# Nanobody substitutions against an ANTAR domain-containing protein

The target, an ANTAR domain-containing protein from Pseudonocardiaceae: MSEFEAELRNKVAEAERTLHEARQAGHDYEIHLHTARIRDLLDLATRHGIDTTGWIAAALLENSGTGC

The starting nanobody, numbered sequentially along its chain: QLQLQESGPGLVKPSETLSLTCTVSGGSVSSFLYDWGWIRQPPGKGLEWIGHIFGDGTAQYNPSLENRVTISVDTSKNQFSLKLSSVTAADTAVYYCARFDLGLSSGPLGAIDYRGQGTLVTVSS

All structures and outcomes here are a prediction model's estimates, presumably reasonable but never measured.

## 1. What does L33E+L102K do?

The variant ranks far lower than the start, which remains the working design. Binder Leu33 touches target Lys11, and binder Leu102 rests against target Arg37. With both charged, the model finds no reliable fit. Lysine may repel Arg37, but either substitution could be responsible.

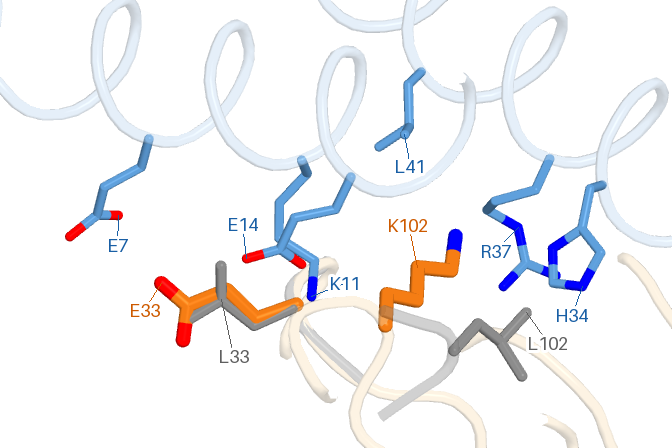
L33E+L102K is overlaid on the earlier pose near target Lys11 and Arg37, with old side chains gray, new ones orange and target residues blue. In every panel, a dashed line is a polar contact in that particular model; only those that persist from model to model count as bonds in the text.

## 2. How does F32T+Q60E fare?

By the model, it is much less likely to bind, and its placement is uncertain. Threonine probably cannot cover the largely hydrophobic patch that binder Phe32 occupies, around target Phe4, Leu8 and Leu44. Glutamate, meanwhile, cannot donate Gln60's hydrogen bond to the backbone of target Leu33.

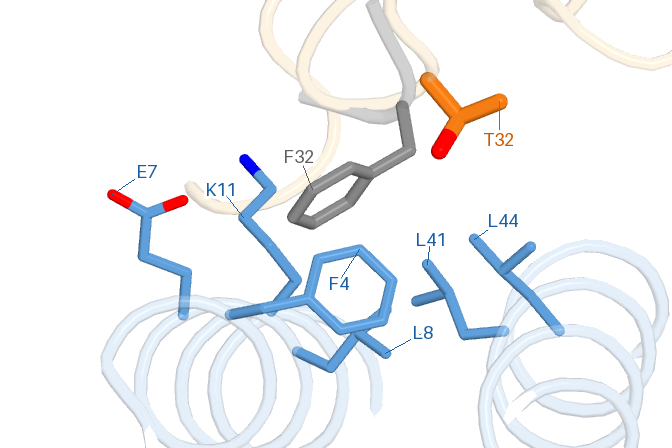
F32T is overlaid on the earlier pose beside target Phe4, Leu8 and Leu44.

## 3. What about F32S+F54Y?

This pair ranks far lower and cannot be placed reliably. Serine removes the ring at binder position 32, while tyrosine adds a hydroxyl where Phe54 meets target Arg37, Asp40 and Leu41. This round cannot separate the two effects.

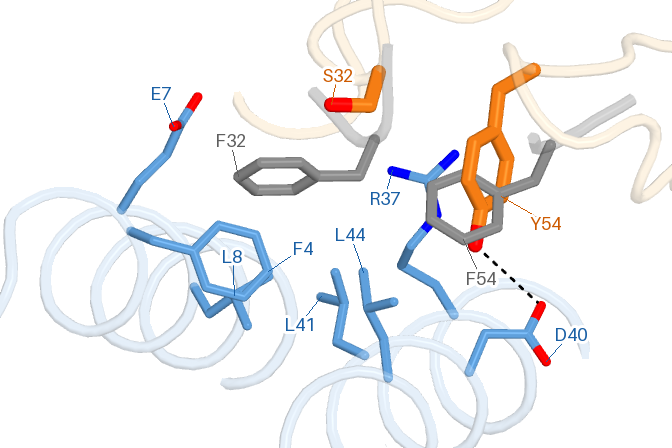
F32S+F54Y appears with target Phe4, Leu8, Arg37 and Asp40.

## 4. What follows from D35Y+D101R?

Predicted binding becomes far less likely. Binder Asp35 forms a salt bridge with target Arg37, as Asp101 does with target Lys11. Removing both negative charges plausibly explains why no dependable complex emerges.

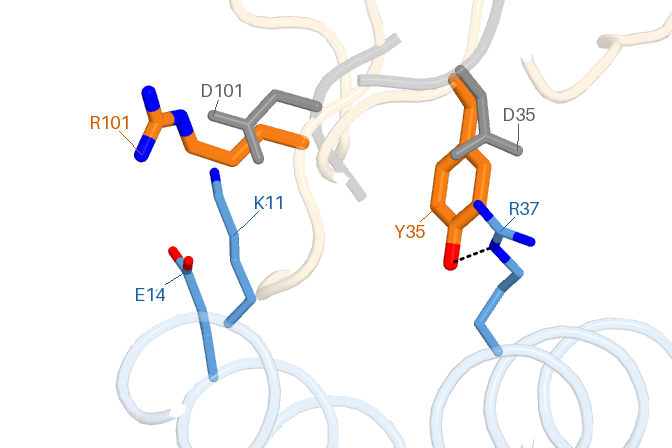
D35Y+D101R is shown with target Lys11, Glu14 and Arg37.

## 5. Does L102V matter?

It ranks far lower, with no settled binding position. Valine remains hydrophobic but is shorter and branches nearer the backbone, so it may miss the surface that leucine reaches at target Arg37.

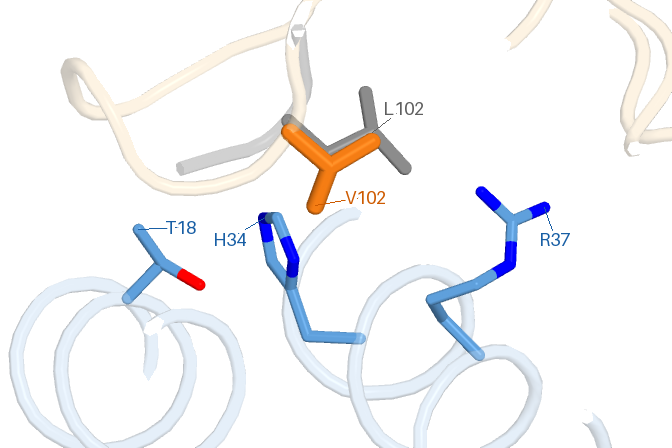
L102V is overlaid on the earlier pose near target His34 and Arg37.

## 6. How does D101H compare?

The model finds it much less likely to bind and cannot dock it convincingly. Histidine removes a like charge near target Glu14 but also gives up the salt bridge to Lys11, which apparently matters more.

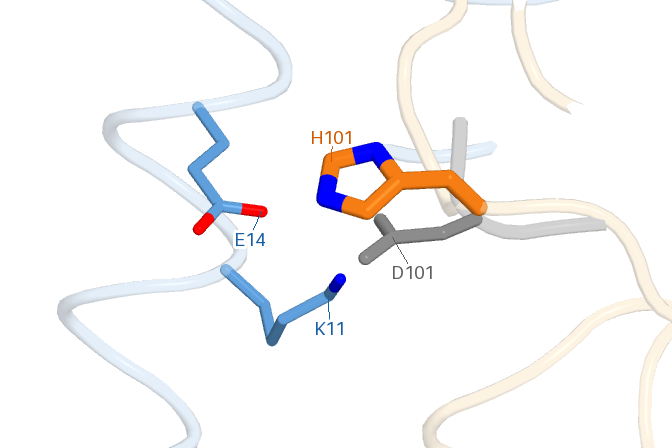
D101H is overlaid on the earlier pose beside target Lys11 and Glu14.

## 7. What happens with S106K?

The ranking drops steeply. Binder Ser106 nestles against target Thr18, Glu21 and Ala22, hydrogen bonding to Glu30 and, through its backbone, to His34. Lysine leaves the pose unresolved, perhaps because it is too long for this space despite the nearby acids.

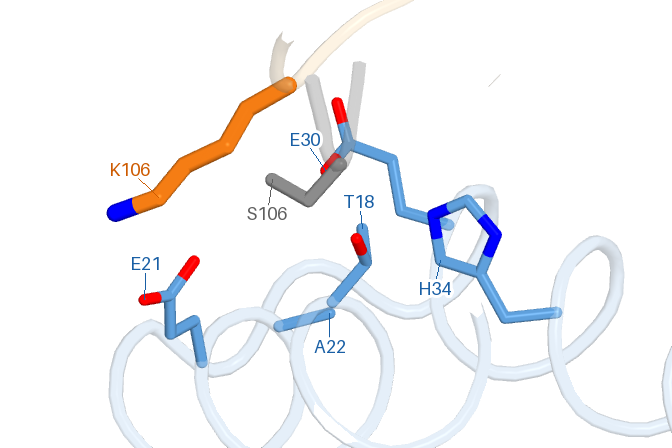
S106K appears among target Thr18, Glu21, Glu30 and His34.

## 8. Where does T58R+Q60Y rank?

It ranks higher and becomes the working design. Binder Arg58 keeps threonine's contact with target Asp40 and adds a salt bridge to it. Tyr60 trades glutamine's hydrogen bond to target Leu33 for one to Asp40, and lies against Leu33 and Ala36.

Either substitution could supply the gain, which comes even though binder Trp49 loses contact with target Leu33, and binder Pro108 with target Tyr29.

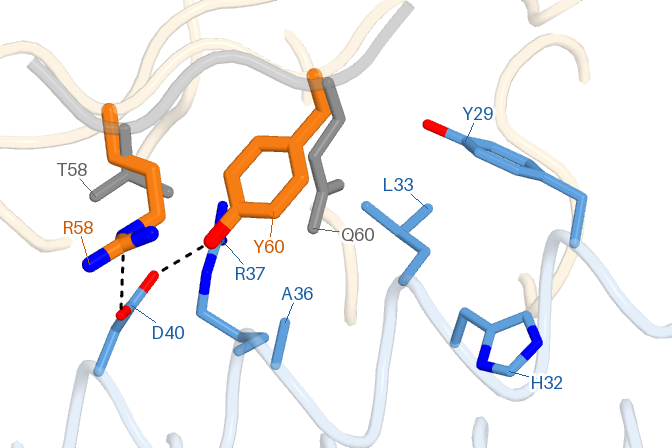
T58R+Q60Y is shown with target Leu33, Ala36 and Asp40.

## 9. What does S106H do?

Binding is far less likely, by the model, and no clear pose results. Histidine can form hydrogen bonds, but its ring, like lysine's chain, probably crowds serine's niche between target Thr18 and Glu30.

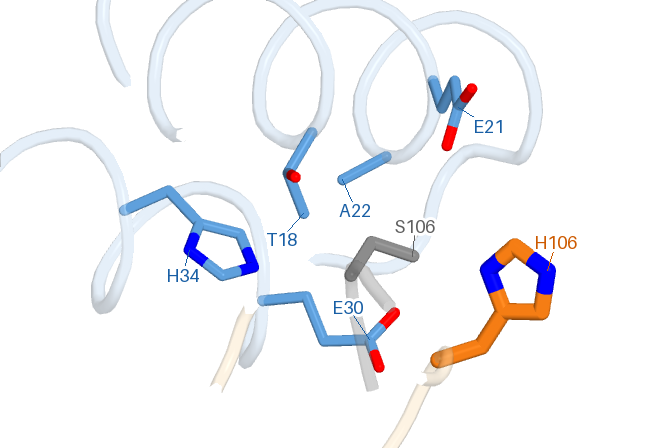
S106H appears beside target Thr18, Glu30 and His34.

## 10. How does F54Y+G107S fare?

The pair is more likely to bind, by the model, and both substitutions carry forward. Binder Tyr54 keeps contact with target Arg37 but lets go of Asp40 and Leu41. Ser107, like glycine, only grazes target Glu30.

Elsewhere, binder Leu102 gains contact with target Leu33 and His34. That may help, since the substituted residues' own contacts do not explain the rise.

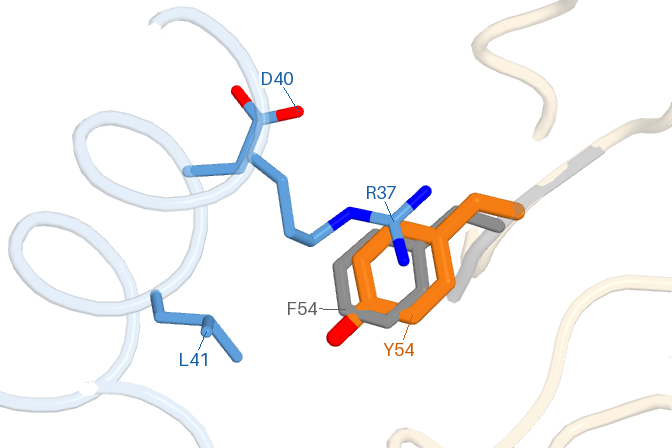
F54Y is shown with target Arg37, Asp40 and Leu41.

## 11. What about D101Y+S106K?

It ranks far below the working design and has no trustworthy placement. Tyrosine removes the charge paired with target Lys11, while lysine at binder position 106 repeats a substitution that ranks poorly alone.

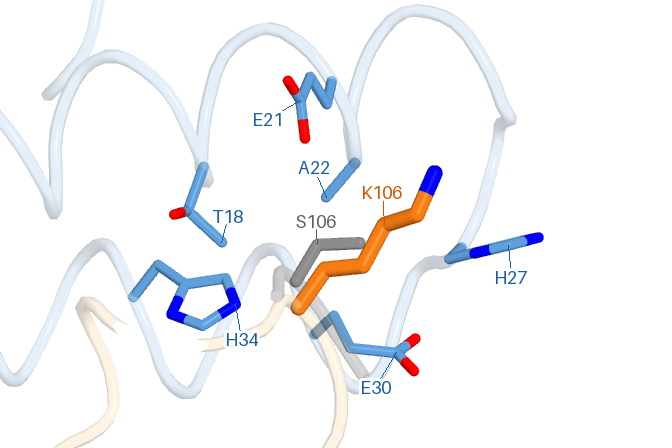
S106K appears near target Thr18, His27, Glu30 and His34.

## 12. What comes of L102E+G103Y?

The model rates binding much less likely and leaves the complex uncertain. Glutamate puts a charge where leucine meets target Leu33 and His34. Tyrosine adds bulk where glycine skims target Glu14, Arg17 and Thr18. Either could disturb the binder's CDR3 loop.

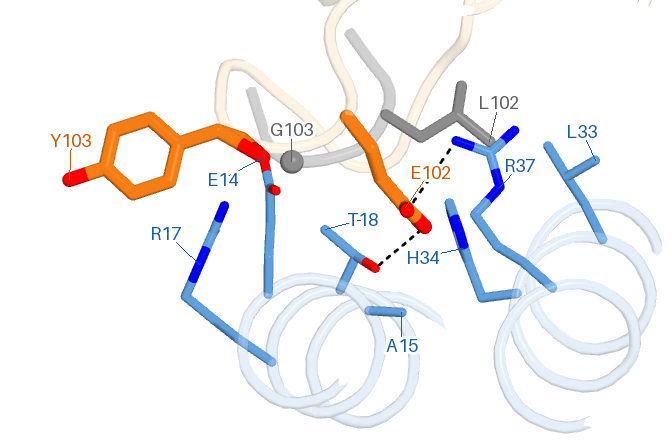
L102E+G103Y is shown with target Glu14, Thr18, Leu33 and His34.

## 13. How does Y54H+Y60L compare?

It falls far lower, without a reliable fit. Histidine offers target Arg37 a smaller ring. Leucine lacks both the ring that meets target Leu33 and the hydroxyl that bonds to Asp40. Lost aromatic surface at either site may be the cause.

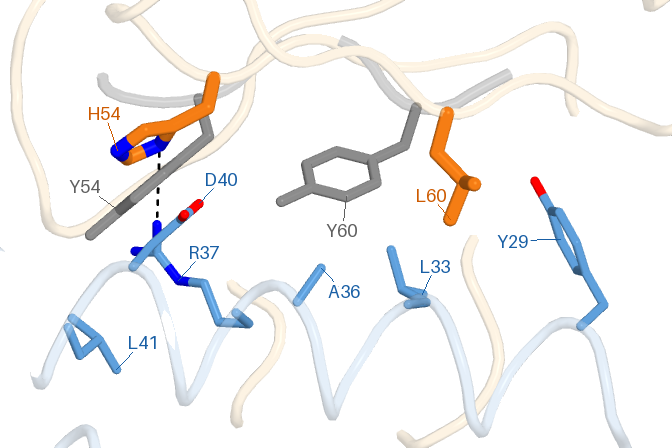
Y54H+Y60L appears with target Leu33, Arg37 and Asp40.

## 14. What happens with L33M+R58I?

This variant ranks far lower. Binder Met33 preserves leucine's packing and backbone hydrogen bond with target Lys11. Ile58 still touches target Asp40 but cannot form a salt bridge, and binder Leu102 loses target His34. The missing bridge is a plausible cause, though it is not isolated.

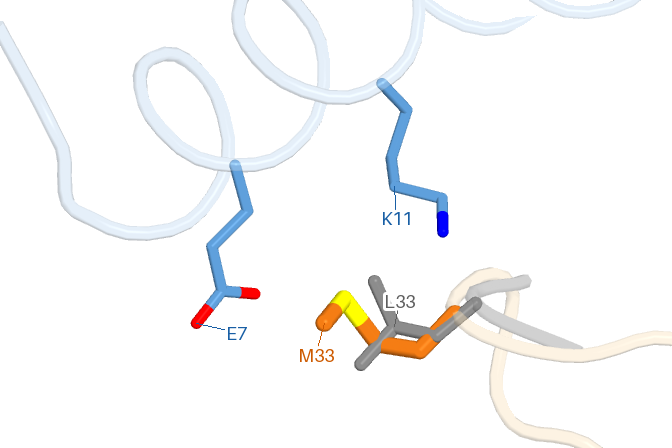
L33M is shown beside target Glu7 and Lys11.

## 15. What does F32S do alone?

It makes predicted binding much less likely. Phenylalanine covers target Phe4, Glu7, Leu8 and Leu44, whereas serine merely brushes that area. Binder Leu33 picks up target Glu7, but binder His52 and Leu102 both lose target Leu33. The ring therefore seems to anchor the wider interface.

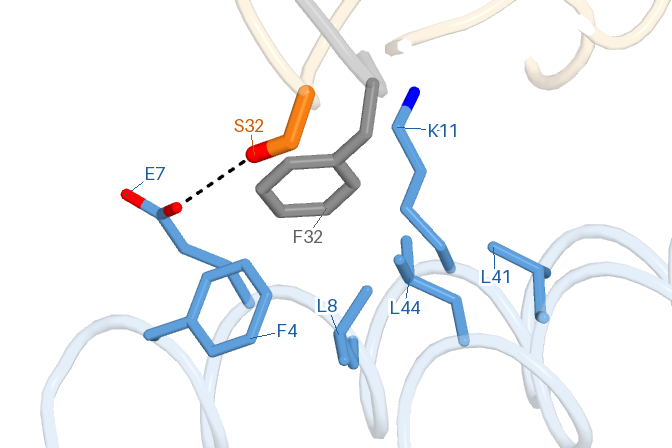
F32S appears with target Phe4, Glu7, Leu8 and Leu44.

## 16. Where does S105T+A111G rank?

It ranks far lower, and the model cannot settle on a pose. Binder Ser105 only grazes target Thr18 and His34, and Ala111 has no consistent target contact, so the contacts do not explain the drop. A change in loop shape is possible.

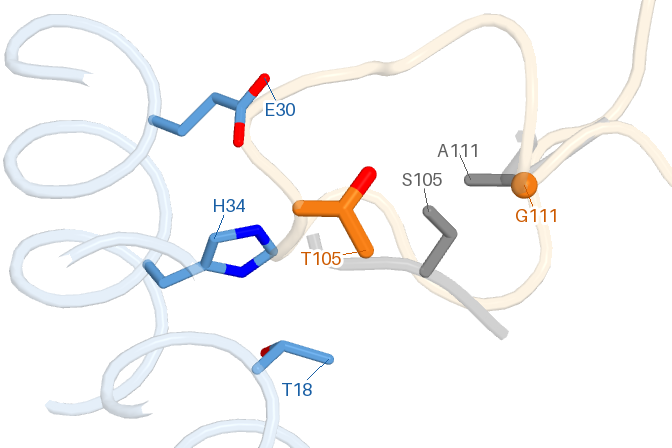
S105T+A111G is overlaid on the earlier pose near target Thr18, Glu30 and His34.

## 17. What follows from Y60F+L102F?

The model finds this variant more likely to bind, making it the working design. Binder Phe60 gives up the hydrogen bond to target Asp40 but spreads across Tyr29, His32, Leu33 and Ala36. Phe102 meets target Leu33 and His34, as leucine does.

Binder His52 gains a hydrogen bond to target Tyr29, and the backbone of binder Gly103 gains one to target Glu14. Binder Pro108 regains Tyr29, while Ser106 loses target Ala22. Broader nonpolar packing may explain the rise, though neither substitution is tested alone.

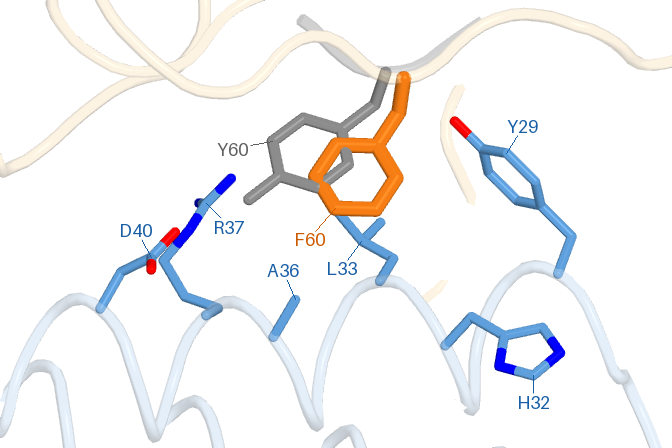
Y60F is shown with target Tyr29, His32, Leu33 and Ala36.

## 18. How does F60E+S107F fare?

It ranks far lower and has no dependable binding position. Glutamate replaces the ring on the largely nonpolar patch around target Leu33, and phenylalanine adds bulk where serine scarcely reaches target Glu30. Either could be costly.

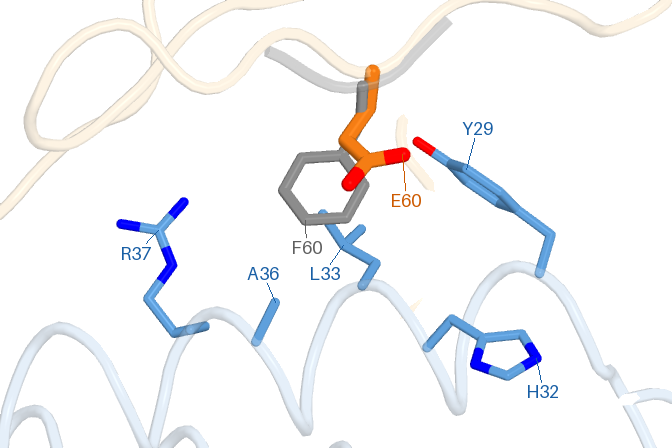
F60E appears beside target Tyr29, His32, Leu33 and Ala36.

## 19. What about S106G?

It ranks higher and is kept. Glycine retains the backbone hydrogen bond to target His34 but drops serine's contacts with Thr18 and Glu30. Binder Gly103 also loses its bond to target Glu14. These losses do not explain a gain, but the lysine and histidine results suggest a tight site where glycine lets the loop sit more easily.

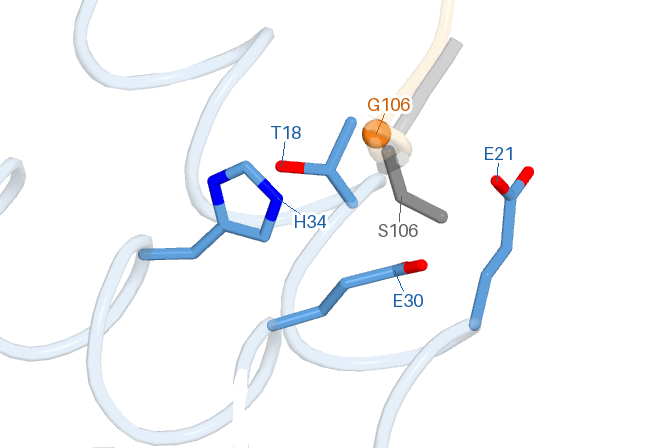
S106G is shown with target Thr18, Glu30 and His34.

## Which design ranks highest overall?

The best design carries F54Y+T58R+Q60F+L102F+S106G+G107S. It ranks far higher than the start, and its interface is predicted with confidence.

Its sequence: QLQLQESGPGLVKPSETLSLTCTVSGGSVSSFLYDWGWIRQPPGKGLEWIGHIYGDGRAFYNPSLENRVTISVDTSKNQFSLKLSSVTAADTAVYYCARFDFGLSGSPLGAIDYRGQGTLVTVSS

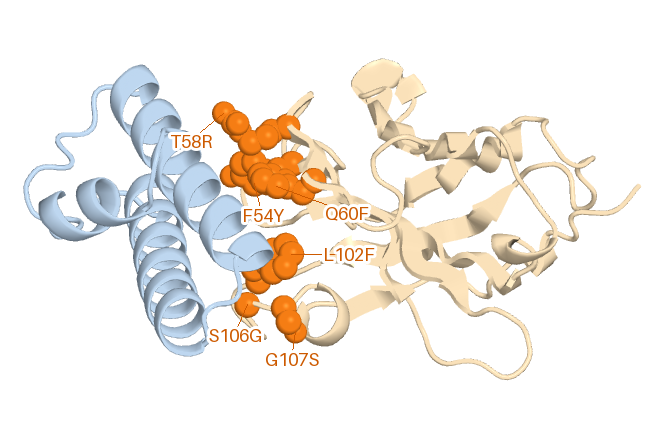
The final complex shows the target in pale blue and the binder in pale orange, with side chains that differ from the start as orange spheres.

## What does this target want from a binder?

The predictions favor aromatic side chains against the target's helices: binder Phe32 on target Phe4, Leu8 and Leu44, binder Phe60 on target Tyr29, Leu33 and Ala36, and binder Tyr54 against target Arg37. Binder position 102 suits a large hydrophobic residue, such as phenylalanine, over target Leu33 and His34.

They also favor complementary charges, with binder Asp101, Asp35 and Arg58 facing target Lys11, Arg37 and Asp40, respectively. At binder position 106 they prefer a very small residue whose backbone can bond to target His34.

Single substitutions give the clearest warnings: avoid shrinking binder positions 32 or 102, removing the acid at 101, or adding bulk at 106. Paired substitutions suggest, less firmly, avoiding glutamate at 60, a charge at 102, and loss of the salt bridges at 35 and 58.